User: How does a nanobody grip a small acidic protein where greasy side chains sit among carboxylates that are costly to strip of water? The target is a bacterial acyl carrier protein.

Target sequence: MDRNDVSSTVFECLAAVLEIDASTISESQRFAEDLDADSIALVEFVFDLEEQFRKSAGDFAVNDDDLAELKTVGSVVDYVHAALSK

Starting nanobody: QVQLVESGGGLVQTGGSLRLSCAASGRTSDIYAMGWFRQAPGKEREFVSSILRFSPLPFYANSVKGRFTISRDNAKNTVYLQMNSLKAEDTAVYYCAALSARYDSGGRRSPEYYWGQGTQVTVSS

Expert: It has to cover nonpolar surface, here the target's helical I40, V43 and F47, while offering polar partners to acids such as target E44, E50 and D64. All structures and binding effects here are predictions, not measurements, and may be mistaken. Numbering is sequential along each chain, without an antibody scheme. Each round mutates the best binder so far, the parent sequence, and is compared with it.

User: Give me a call on Y32R: keep, cut, or indifferent?

Expert: Cut; predicted binding worsens sharply. In CDR1, Y32 rests against target V43, F47, D64 and L67 and hydrogen-bonds to D64. The variant has no reliable placement. Arginine could pair with the acid, but probably cannot replace the ring against its nonpolar neighbours.

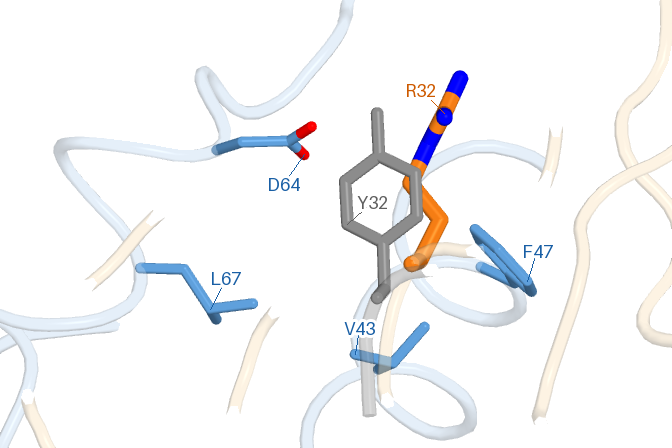
Y32R beside target V43, F47, D64 and L67, with the old side chain gray, the new orange and target residues blue. Throughout, dashed lines are the polar contacts of just the one model drawn; some don't hold up in repeat predictions, and the text doesn't count them.

User: Does the L99Y variant bind more tightly than the parent sequence?

Expert: No, it is predicted to bind far less tightly. L99 in CDR3 nestles among target I40, V43, E44 and F47. With tyrosine, no convincing complex forms, suggesting that its rigid ring and hydroxyl fit this space poorly.

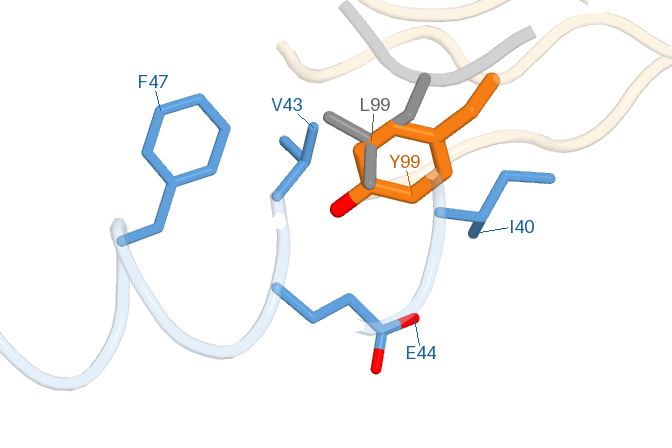
L99Y beside target I40, V43, E44 and F47.

User: Describe the change in predicted affinity from A101M.

Expert: Predicted affinity falls steeply. The methyl of CDR3's A101 lies against target F47, and methionine leaves the binding geometry uncertain. Both are hydrophobic, so lack of room is the likelier problem.

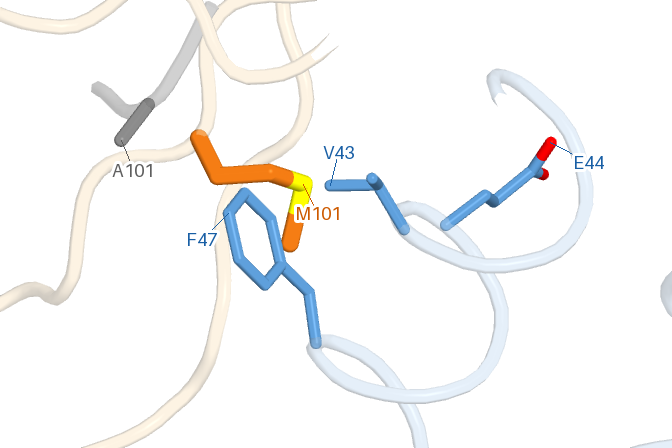
A101M overlaid on the parent's pose, with target V43, E44 and F47.

User: Where does Y32R+R108D+Y113H stand relative to the parent sequence?

Expert: Far behind in predicted binding. Besides removing the Y32 ring, it changes two CDR3 residues: R108, beside target R54, and Y113, which touches target I40 and hydrogen-bonds to E44. No dependable pose emerges. Y32R was damaging alone, so this says little about the other two mutations.

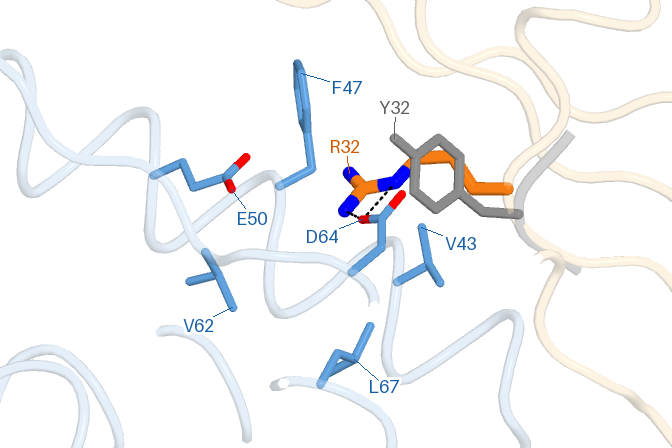
Y32R with target V43, F47, E50, V62, D64 and L67.

User: Keep, cut, or indifferent on F59V?

Expert: Keep; predicted binding improves, and F59V enters the parent sequence. In CDR2, F59 spreads across target A32, A37, D38, S39 and L42, whereas valine only grazes the first four. Less contact does not itself explain the gain, though the ring may have crowded this partly polar patch.

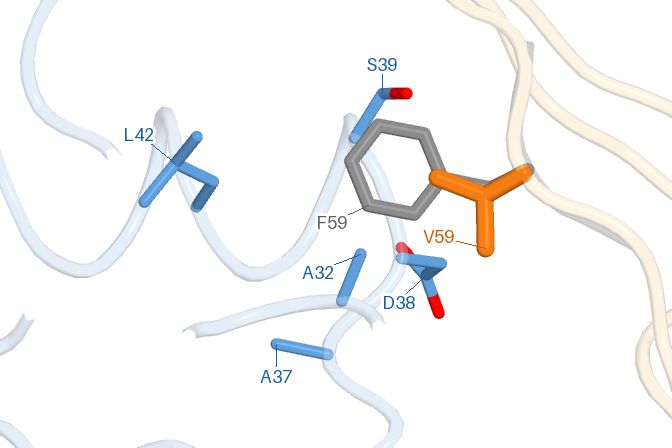
F59V beside target A32, A37, D38, S39 and L42.

User: Does S110V make binding tighter?

Expert: No, modelled binding is much weaker. Serine and valine both just brush target F47 from CDR3, while neighbouring binder R109 loses its packing against target E50. A branched side chain might distort the loop, but the contacts hardly account for so large a drop.

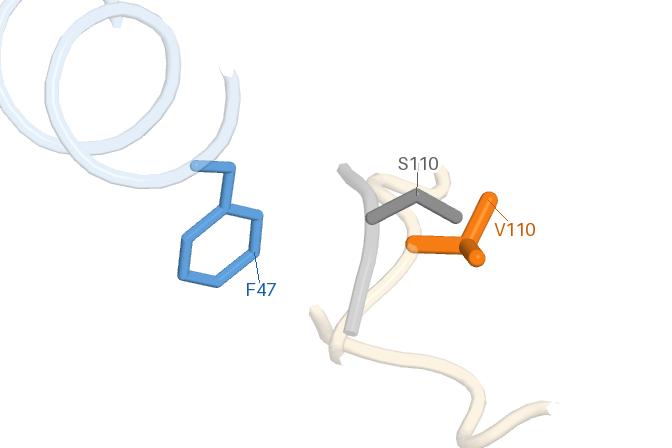
S110V beside target F47.

User: What happens to predicted affinity with P111V?

Expert: Predicted affinity drops heavily. P111 in CDR3 sits against target F47, and the valine variant cannot be placed with confidence. Proline's ring restrains the backbone, so it may shape the loop as well as supply nonpolar contact.

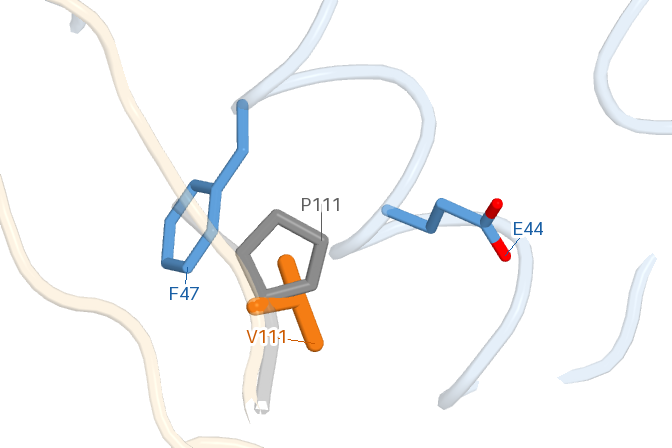
P111V overlaid on the parent's pose, with target E44 and F47.

User: Where does F54W stand against the parent sequence?

Expert: Behind it, by prediction. F54 in CDR2 contacts target D64, while tryptophan reaches target V43, L67 and A68. Binder R53 gains a salt bridge to target D64, and binder L99 loses contact with target F47. The larger ring may shift the interface at a cost that the new contacts do not repay.

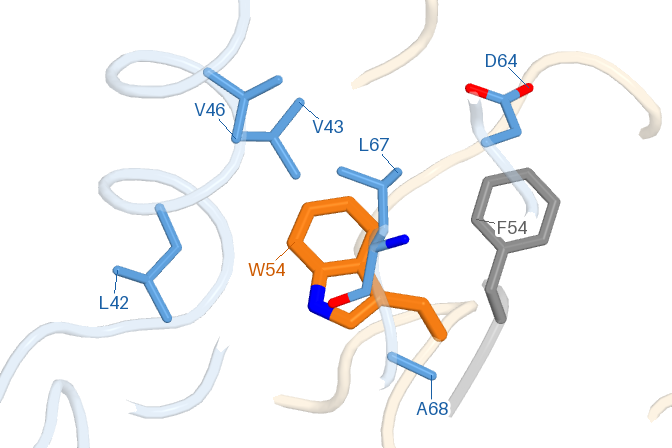
F54W among target L42, V43, V46, D64, L67 and A68.

User: Give me a call on A97V+G106S+P111Y.

Expert: Cut; computed binding is far worse. Of these CDR3 residues, A97 skims target I40, G106 has no lasting contact, and P111 meets target F47. The variant has no trustworthy pose. Losing proline is a plausible cause, given P111V, but this round cannot separate the mutations.

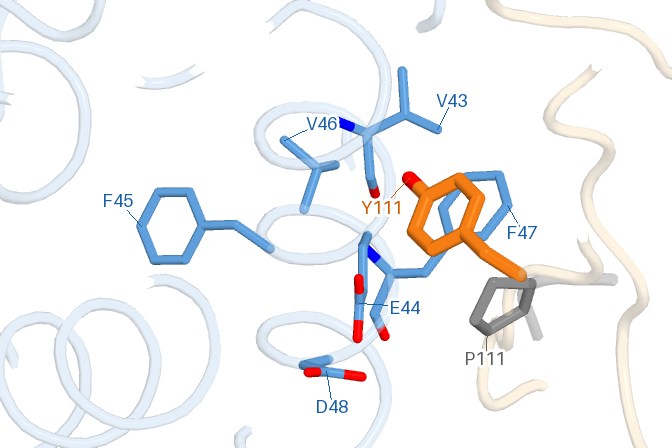
P111Y overlaid on the parent's pose, with target V43 through D48.

User: Does I51L+L99W+R109I bind more tightly than the parent sequence?

Expert: No, far less tightly in the prediction. The backbone of CDR2's I51 hydrogen-bonds to target S39, and binder L99 covers the hydrophobic patch. R109 in CDR3 lies on target F47, forms salt bridges with E50 and D64, and hydrogen-bonds to the V62 backbone. The variant's placement is unresolved; extra bulk at 99 and lost charge at 109 could both contribute.

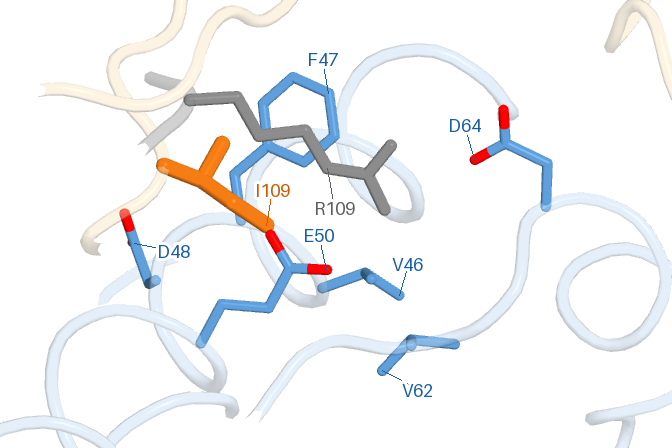
R109I overlaid on the parent's pose, with target residues including F47, E50, V62 and D64.

User: Describe the change in predicted affinity from L99I.

Expert: Predicted affinity rises, and L99I joins F59V in the parent sequence. Isoleucine keeps leucine's contacts with target I40, V43 and E44 but gives up F47. It is the same size and branches nearer the backbone, so a better shape match to the helix is a reasonable inference.

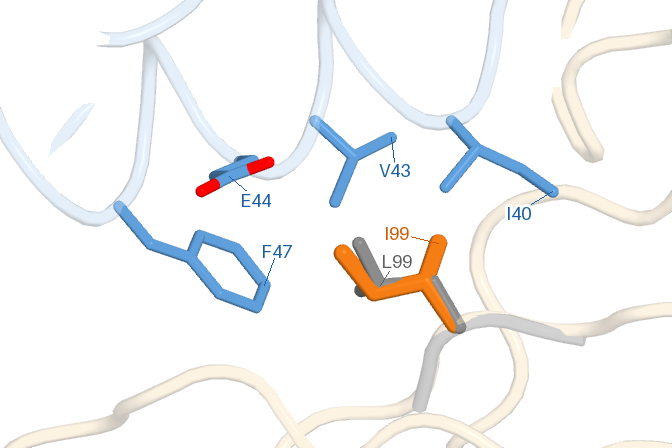
L99I beside target I40, V43, E44 and F47.

User: Where does R53K stand?

Expert: About level with the parent sequence in predicted binding, so R53 stays. Neither side chain makes a persistent target contact from this CDR2 position, and the positive charge is preserved.

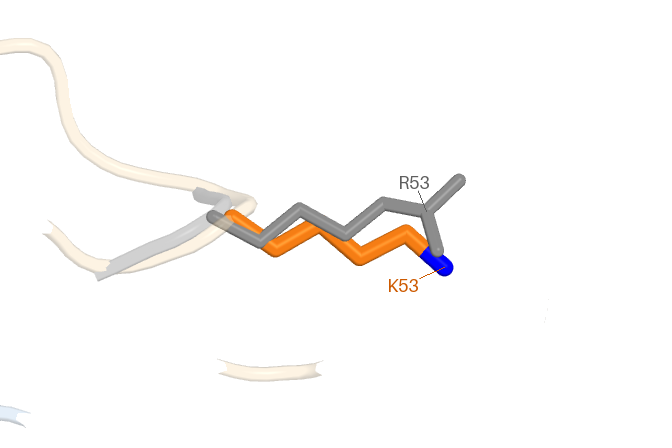
R53K, with no target residue near enough to draw.

User: Keep, cut, or indifferent on R109Y?

Expert: Cut; predicted binding worsens greatly. Arginine links target E50 and D64, bonds to the V62 backbone and leans on F47. Tyrosine yields no credible docking. It could offer aromatic packing but cannot replace the salt bridges, which suggests that charge matters here.

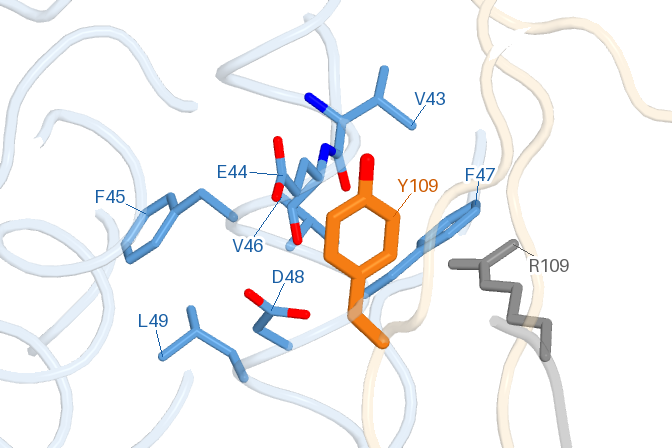
R109Y overlaid on the parent's pose, with target V43 through L49.

User: Does P56D+G106S+R108Y bind more tightly than the parent sequence?

Expert: Yes, it is predicted to, and all three mutations carry forward. Positions 56 in CDR2 and 106 in CDR3 make no stable target contact before or after. Y108 keeps arginine's packing against target R54 without putting two positive charges together. Relieved repulsion is plausible, although no variant isolates it.

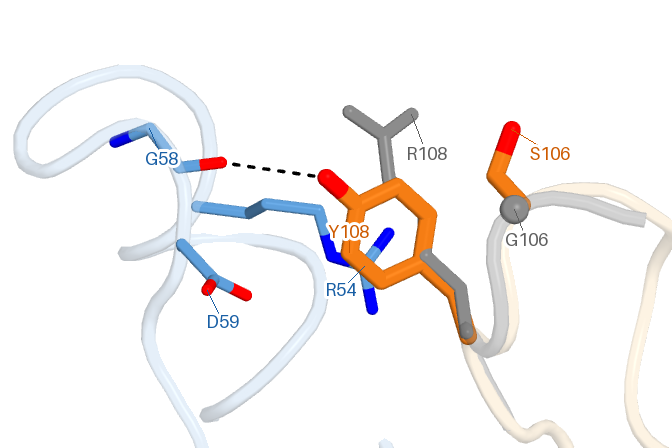
R108Y and G106S with target R54, G58 and D59.

User: How does predicted affinity change with S100A?

Expert: Predicted affinity holds roughly steady, and S100 stays. Either residue makes only glancing contact with target F47 from CDR3, so the hydroxyl seems to add little.

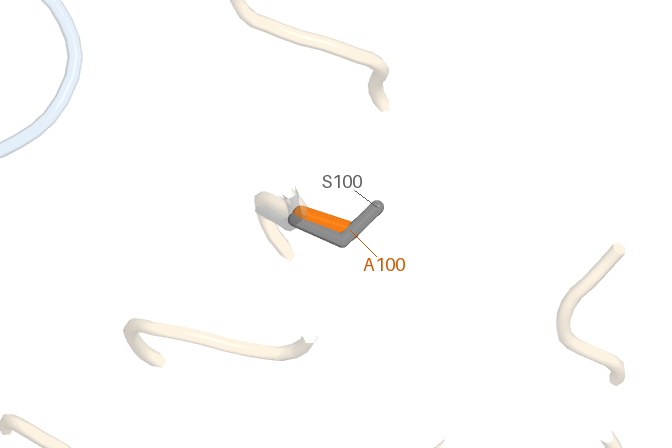
S100A, with no target residue close enough to show.

User: Where does F54V stand relative to the parent sequence?

Expert: Roughly level in computed binding, so F54 remains. Valine trades packing against target D64 for light touches on D64, L67 and A68, while binder Y32 picks up target L67. This position apparently tolerates shrinking better than enlargement to tryptophan.

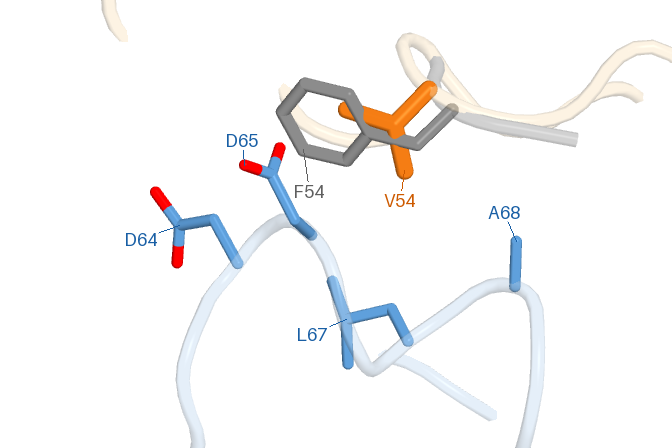
F54V beside target D64, D65, L67 and A68.

User: Which design is best overall?

Expert: The one carrying P56D+F59V+L99I+G106S+R108Y, with a confidently modelled interface and far better predicted binding than the start.

Final sequence: QVQLVESGGGLVQTGGSLRLSCAASGRTSDIYAMGWFRQAPGKEREFVSSILRFSDLPVYANSVKGRFTISRDNAKNTVYLQMNSLKAEDTAVYYCAAISARYDSSGYRSPEYYWGQGTQVTVSS

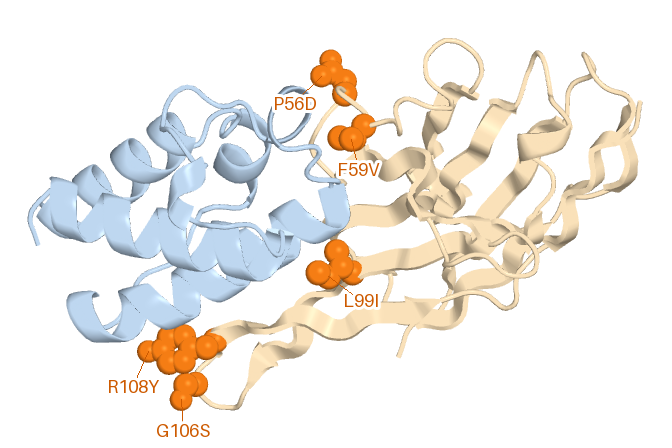
The final complex, with the target pale blue, the binder pale orange and the changed side chains as orange spheres.

User: What does this target want from a binder?

Expert: The predictions favor compact nonpolar side chains over target I40, V43 and F47: isoleucine at binder position 99, alanine at 101 and proline at 111. They also prefer valine to phenylalanine at 59, beside target A32 and D38.

Around that core, they favor residues that both pack and satisfy acids: binder Y32 for target D64, and binder R109 for target E50 and D64. The modelled interface also retains hydrogen bonds from binder Y113 to target E44 and from binder S50 and the I51 backbone to target S39, though none is tested alone. Neutral tyrosine at 108 appears to suit target R54, on evidence from a combined change.

The predictions argue against added bulk at binder positions 54, 99 and 101, valine at 110, and replacing Y32, R109 or P111. Fit appears to matter more here than extra contact.